Student: The target is the chemotaxis protein CheX from Synergistales: MSEDKKALVMQAICDGFLSIAKDLGERDFSPQSDDQPIGQDKIAVILSMISEDESMRGRFLFEGDAAQIKDLAEGMNGETLSDRAEVFFSVGEFANMVCGKAVTVVNNAYKGTNFRLTPPAIFSGTNMEITTPSVQSTELKYSGPVGLVRIDVGFEGV
The starting binder is a nanobody: EVQLQASGGGLVQPGGSLRLSCAASGINNILFFLSWYRQAPGKQREVVATISHSGLIMYQDSVEGRFTISRDMAKNTVYLQMNSLKPEDTAVYFCNAKPFGRGVEKYWGQGTQVTVSS

In silico complex, binder last:
Amino acid sequence: MSEDKKALVMQAICDGFLSIAKDLGERDFSPQSDDQPIGQDKIAVILSMISEDESMRGRFLFEGDAAQIKDLAEGMNGETLSDRAEVFFSVGEFANMVCGKAVTVVNNAYKGTNFRLTPPAIFSGTNMEITTPSVQSTELKYSGPVGLVRIDVGFEGV
Amino acid sequence: EVQLQASGGGLVQPGGSLRLSCAASGINNILFFLSWYRQAPGKQREVVATISHSGLIMYQDSVEGRFTISRDMAKNTVYLQMNSLKPEDTAVYFCNAKPFGRGVEKYWGQGTQVTVSS
């Protein structure tokens, strides 16, 4: 994947995350100002971006304190959520919207690439560690109203 | 307006299979969760399976491995393939669409009866 495409994807993800969290989720996130790690109780979402000929793959990881992920999901629904499945469906759709906006930007700028998204995979647990061996990945860390989140994007192929 | 048309119920023996269909109209360009619910006599209505717009799928524990939710985006139709049916699966089955977002109401289809009996 060319460095120009990677940079465009990353910028579109950053802009999309902040705007969608604000506009749809009614939540403000800011770059994390300290080195505190995400807590032991986490929710994570993974999607892949795959080019039409399958020669290029991007992996999007959105992970956060379970409380902050729930808070974002509640913002998107405009109500308190007692059903854990509703949190998962909401954060999955959130990640899909962020990545969807980003791949649309890239597909418009680089005709013929035609990235598509896989369905989101949701993971949650206490003491869960998501190990994603990535070559040329970029991490973005954010503080939200009640916890921390991070975005990690890795690219494969040439 | 959103409208849901459910079909495919019937009488089957234990171990049998049925495929429920729910054709939807008026939901193009709307982000939504599509679900199958069921209500057995004397019981509360309960969710069986859900598929999101992005393709995330979740099942009730008692049906996982036996039931498969799917959809045909071109036909705006959601399906529930029910295999290895048991008497405890006997219920009226309903399809449901929930638009994603704040303050939006859910849409229900008419129920279809599934009866699993010797």
Where do they meet?

Tutor: On a mostly helical face of CheX. All structures and binding effects here are computed, with no experimental measurement behind them. Residues are numbered sequentially along each chain, without an antibody scheme. The binder's F33, in CDR1, lies against target F89 and E93. Its CDR2 gathers around F89 and hydrogen-bonds to E93, while CDR3 reaches target M76, M97 and the acidic E26 and E86.

Student: Is the F100H candidate predicted to bind weaker than the starting design, or stronger?

Tutor: Stronger, most likely, so it becomes the working design. In CDR3, F100 rests against target M76, S90, E93 and M97. With the smaller, more polar histidine, the pose shifts and this position touches target L24 instead. Binder L31 also reaches L24, and binder H53 gains a backbone hydrogen bond to target E93, though CDR2 gives up some peripheral packing. The benefit may come from this reseating as a whole.

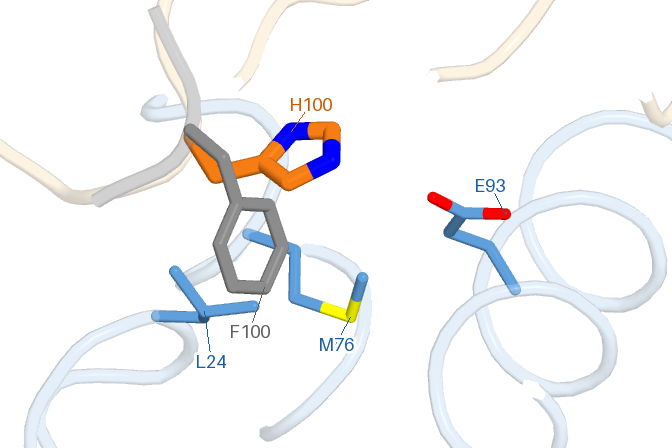
F100H near target L24, M76 and E93, with the old binder laid onto the new pose; the old side chain is gray, the new one orange and target residues blue. In every panel, a dashed line is a polar contact in that particular model; some don't hold up in repeat predictions, and the text doesn't count them.

Student: Is H53F expected to be worse at binding than the working design?

Tutor: No, it is predicted to be about equivalent, and H53 stays. Both rings at this CDR2 position lie against target M97, but the backbone hydrogen bond to target E93 disappears with phenylalanine. A greasier contact with methionine might offset that loss.

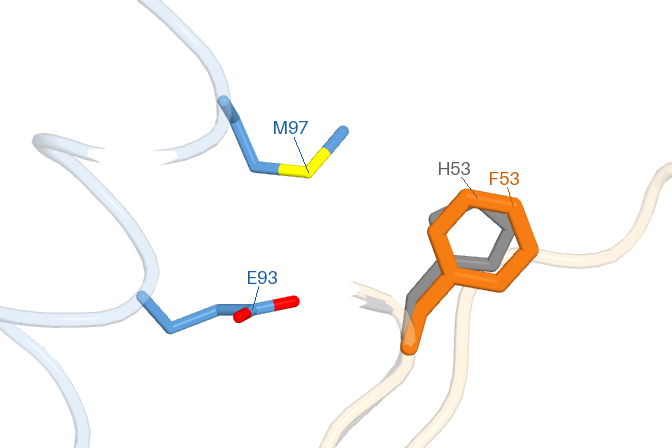
H53F beside target E93 and M97.

Student: What's the binding outcome of S54H?

Tutor: A large predicted reduction, so the mutation is set aside. S54, in CDR2, hydrogen-bonds to target E93 through both backbone and side chain, and also to target N96. The histidine candidate has no reliable pose, so its contacts can't be read. Perhaps the ring is hard to accommodate as this design sits.

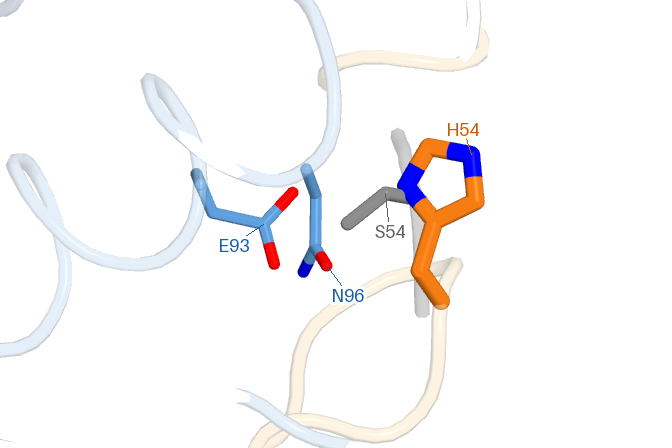
S54H beside target E93 and N96.

Student: Would E105D hurt the binder's predicted grip?

Tutor: Yes, it is expected to weaken binding, so E105 stays. Neither acid at this CDR3 position touches the target consistently. Yet two hydrogen bonds vanish elsewhere, from binder H53 to target E93 and from binder G101 to target L24. The shorter side chain may alter the loop's shape, but direct contacts don't explain the result.

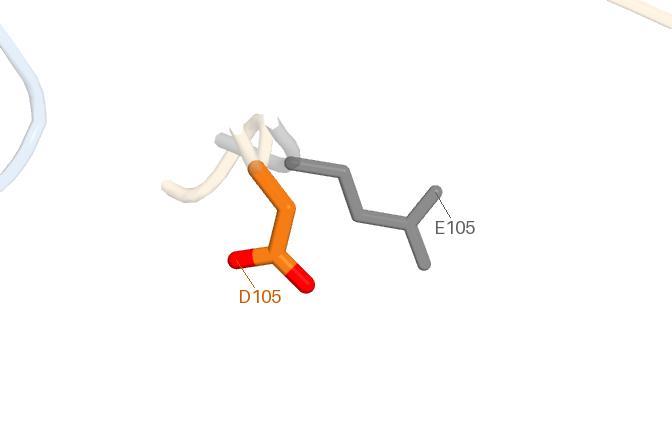
E105D, with the old binder laid onto the new pose and no target residue close enough to draw.

Student: Does L56I show enhanced computed affinity over the working design?

Tutor: No, predicted affinity is greatly diminished, and we keep leucine. L56, in CDR2, fits against target F89, G92, E93 and P120, whereas the isoleucine candidate finds no convincing placement. Isoleucine is the same size but branches closer to the backbone, which suggests that shape matters here as well as hydrophobicity.

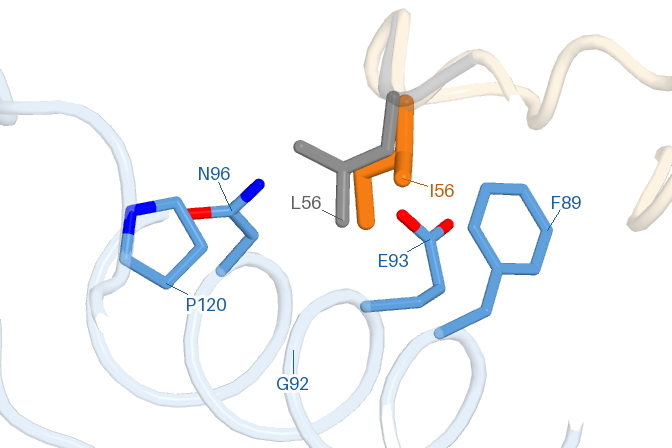
L56I laid onto the earlier design's pose, with target F89, G92, E93, N96 and P120.

Student: Is M58R expected to bind weaker or stronger?

Tutor: Much stronger, most likely, and it joins F100H in the working design. M58, in CDR2, leans on target A85 and F89. Arginine keeps both contacts and adds a salt bridge to target D83, as suits a long aliphatic stem with a positive tip. Binder F33 also gains target N77 and S90, and binder H100 hydrogen-bonds to the backbone of target M76. A few contacts go, including those of binder L31 and G101 with target L24.

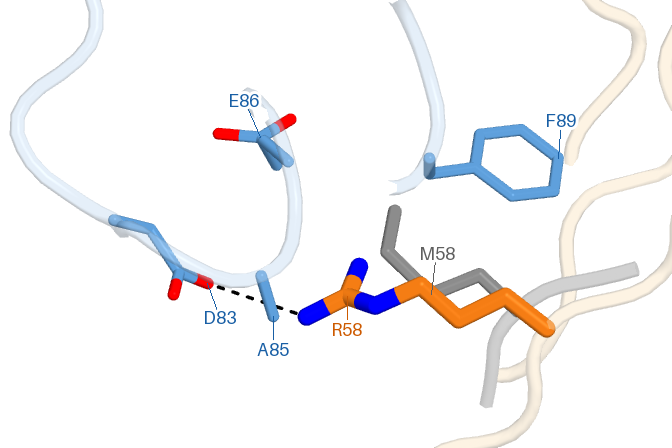
M58R among target D83, A85, E86 and F89.

Student: Is R58G modelled as worse at binding than that design?

Tutor: Yes, far worse in the prediction, so arginine stays. Glycine has no side chain to reach target D83 or cover A85, and it only grazes F89. Binder F33 also loses target M76, N77 and S90, suggesting that position 58 helps seat other parts of the interface.

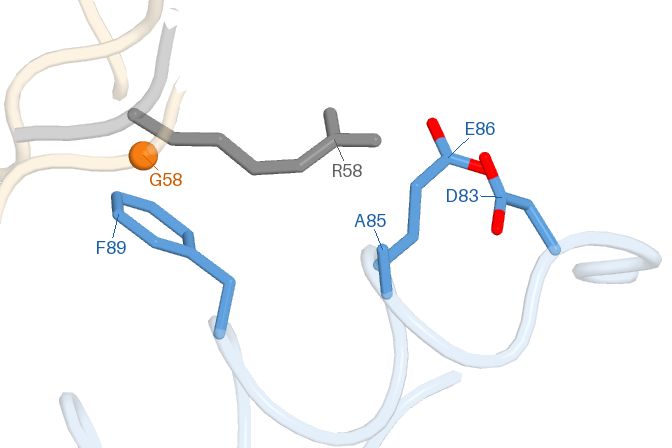
R58G among target D83, A85, E86 and F89.

Student: What's the binding outcome of S52K?

Tutor: A large computed reduction, and S52 is retained. This CDR2 serine touches target F89 and E93 and hydrogen-bonds to E93. Lysine still touches both and forms a salt bridge with target E86, but the hydrogen bond is gone, and binder F33 loses target M76, F89 and S90. The long side chain probably disturbs the central packing by more than the new charge pair and other added contacts can repay.

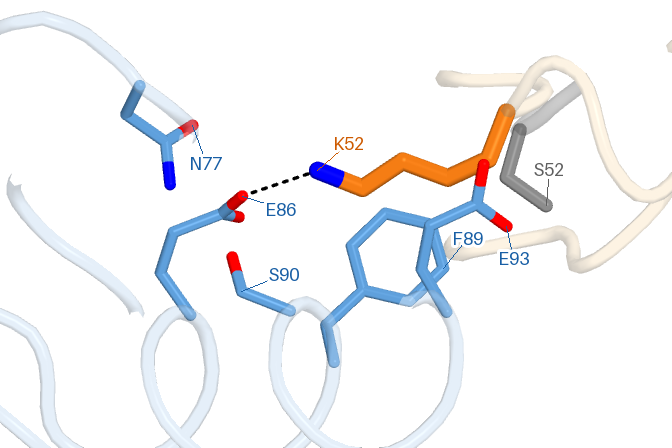
S52K among target N77, E86, F89, S90 and E93.

Student: Would R58L hurt the modelled grip?

Tutor: No, predicted binding holds about steady, and the working design keeps R58. Leucine gives up the salt bridge to target D83 but lies against A85, E86 and F89. Binder R102 picks up contacts with target E26, while binder F33 and H100 each lose some packing. In this background, nonpolar contact and small adjustments seem able to replace the charge pair.

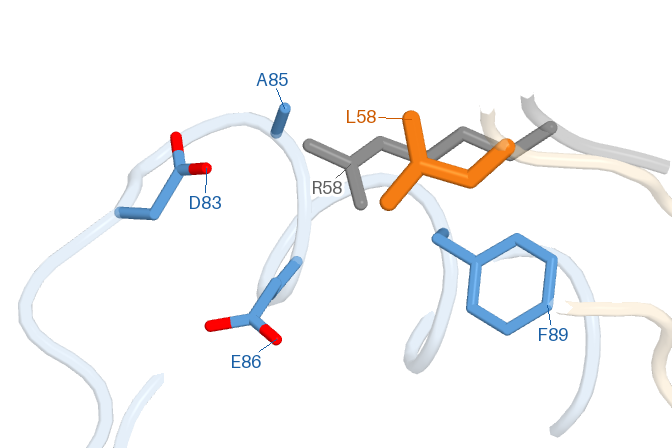
R58L among target D83, A85, E86 and F89.

Student: Does L56F show enhanced predicted affinity?

Tutor: No, the modelled affinity is diminished, so L56 remains. Phenylalanine keeps target F89, E93 and P120 but exchanges G92 for N96. Glycine leaves a shallow hollow on a helix, which leucine may fill better than a flat ring. As with isoleucine, being hydrophobic appears insufficient.

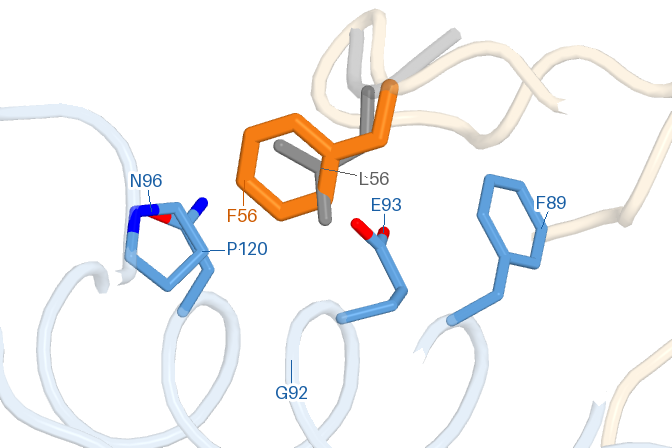
L56F among target F89, G92, E93, N96 and P120.

Student: Is F33L predicted to bind weaker or stronger?

Tutor: Much weaker, most likely, and it is not adopted. F33 spans target M76, N77, F89, S90 and E93, while leucine merely brushes N77 and F89. CDR3 suffers too, as binder H100 loses its hold on target M76 and binder G101 its backbone bond to target G75. The broad aromatic ring seems to fill the centre and support the neighbouring loop.

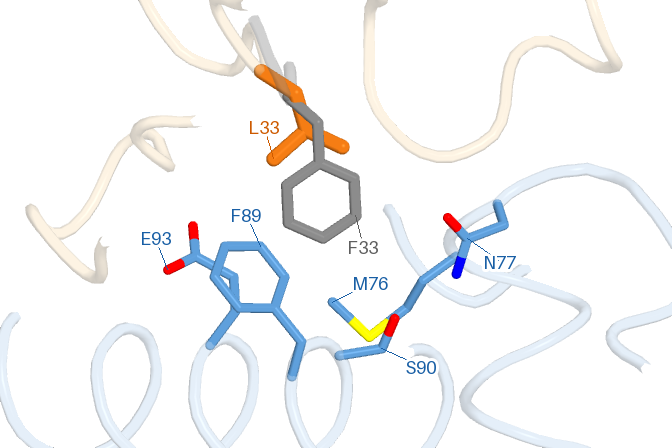
F33L among target M76, N77, F89, S90 and E93.

Student: Is R58E expected to be worse at binding than the working design?

Tutor: Yes, it is predicted to be far worse, so R58 stays. Glutamate keeps only target F89, losing A85 and the D83 salt bridge. Its negative charge is probably unwelcome near target D83 and E86. Despite new CDR3 contacts, binder F33 loses the same partners as it does with R58G.

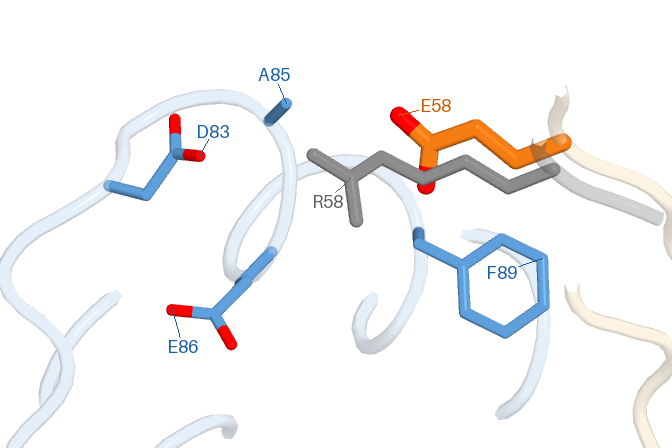
R58E among target D83, A85, E86 and F89.

Student: What's the binding outcome of S54H, now that the working design carries M58R?

Tutor: A predicted improvement, and it is carried forward. Histidine keeps both kinds of hydrogen bond to target E93. It drops serine's bond to target N96, but its ring lies against E93, N96 and M97, covering more of the helix. Binder S52 slips off target F89, and binder R102 packs less against target R27.

Student: Why would the same mutation behave differently?

Tutor: The two backgrounds differ only at position 58. Arginine may steady a pose with room for the ring, although the earlier candidate's uncertain structure prevents a direct comparison.

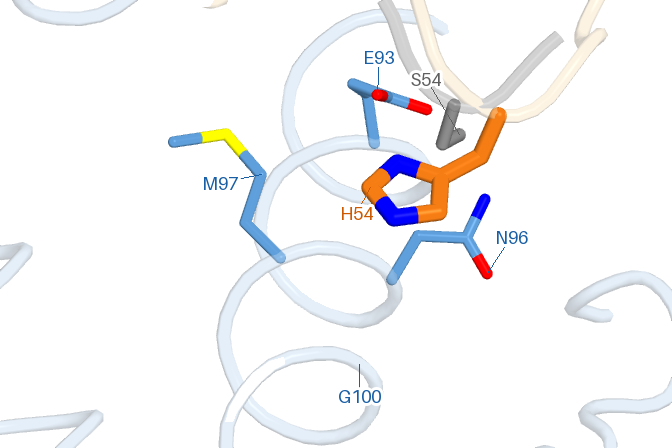
S54H beside target E93, N96, M97 and G100.

Student: Would R58H hurt the computed grip of this working design?

Tutor: Yes, it would greatly weaken predicted binding, and we keep arginine. Histidine makes no lasting contact with the target, leaving D83, A85 and F89 behind, and the binder takes a different pose. Shorter and mostly uncharged, it probably replaces neither arginine's stem nor its tip.

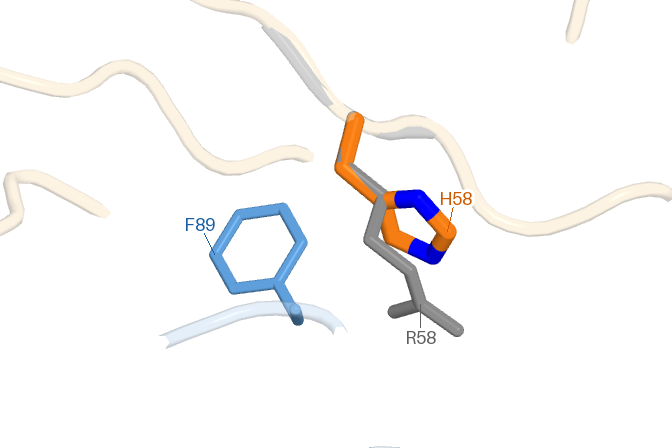
R58H near target F89, with the old binder laid onto the new pose.

Student: With H54 present, does R58L show enhanced predicted affinity?

Tutor: No, computed affinity is sharply diminished, so R58 remains. Leucine still touches target A85 and F89 but cannot pair with D83. Although some contacts form elsewhere, binder F33 loses target M76 and S90, and binder H100 loses its bond to the M76 backbone. Leucine is about equal to arginine alongside S54, so the pose with H54 may depend more on the salt bridge.

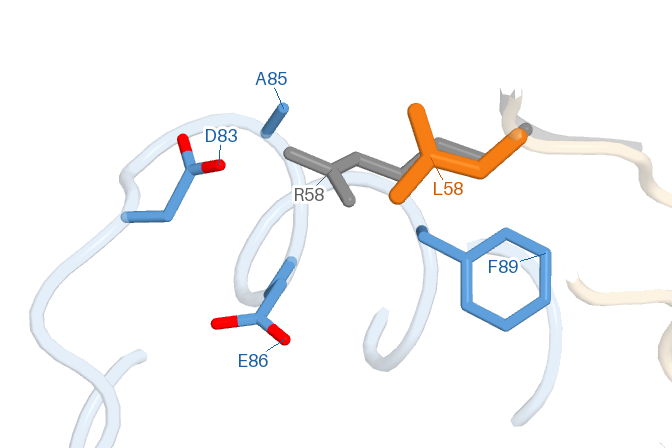
R58L beside target D83, A85, E86 and F89.

Student: Is G101N expected to bind weaker or stronger?

Tutor: Weaker, most likely, so glycine stays. G101, in CDR3, makes a backbone-to-backbone hydrogen bond with target G75. Asparagine loses it and only skims target D23. Next door, binder R102 trades its bonds to target L24 and D71 for D23 and E26, and moves away from the like-charged R27. Glycine's flexibility and lack of a side chain may be what lets the backbones approach so closely.

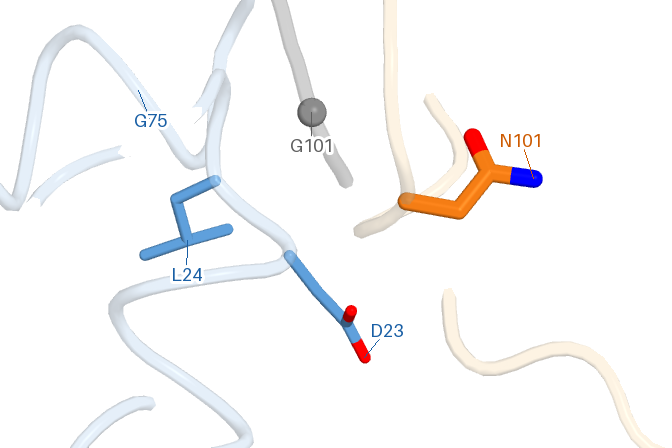
G101N near target D23, L24 and G75.

Student: Which design comes out best overall?

Tutor: The one carrying S54H/M58R/F100H, which has a confidently modelled interface and is predicted to bind far better than the start.
Its sequence is: EVQLQASGGGLVQPGGSLRLSCAASGINNILFFLSWYRQAPGKQREVVATISHHGLIRYQDSVEGRFTISRDMAKNTVYLQMNSLKPEDTAVYFCNAKPHGRGVEKYWGQGTQVTVSS

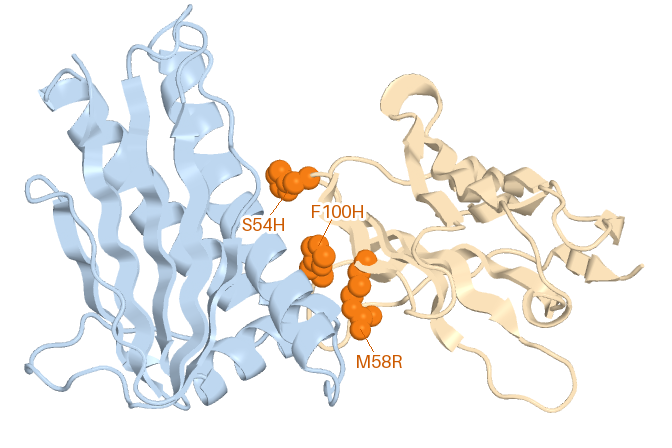
The whole final complex, with the target pale blue, the binder pale orange and side chains that differ from the start as orange spheres.

Student: So what does this target want from a binder?

Tutor: The predictions favor a snug fit around target F89 and E93. On the binder, that means a broad aromatic ring at 33, leucine at 56 and a small hydrogen-bonding serine at 52. At 58 they favor arginine, which covers target A85 and F89 and reaches D83. With that arginine present, histidine at 54 bonds to target E93 while covering N96 and M97. In CDR3, they favor histidine at 100, by target M76, and glycine at 101, by target G75. Binder position 53 accepts either histidine or phenylalanine.

They argue against shrinking binder F33, putting lysine at 52, reshaping L56, or placing glycine, glutamate or histidine at 58. G101N and even the remote E105D are also disfavored. Finally, binder positions 54 and 58 appear to depend on each other, so a mutation at either needs reassessing whenever the other changes.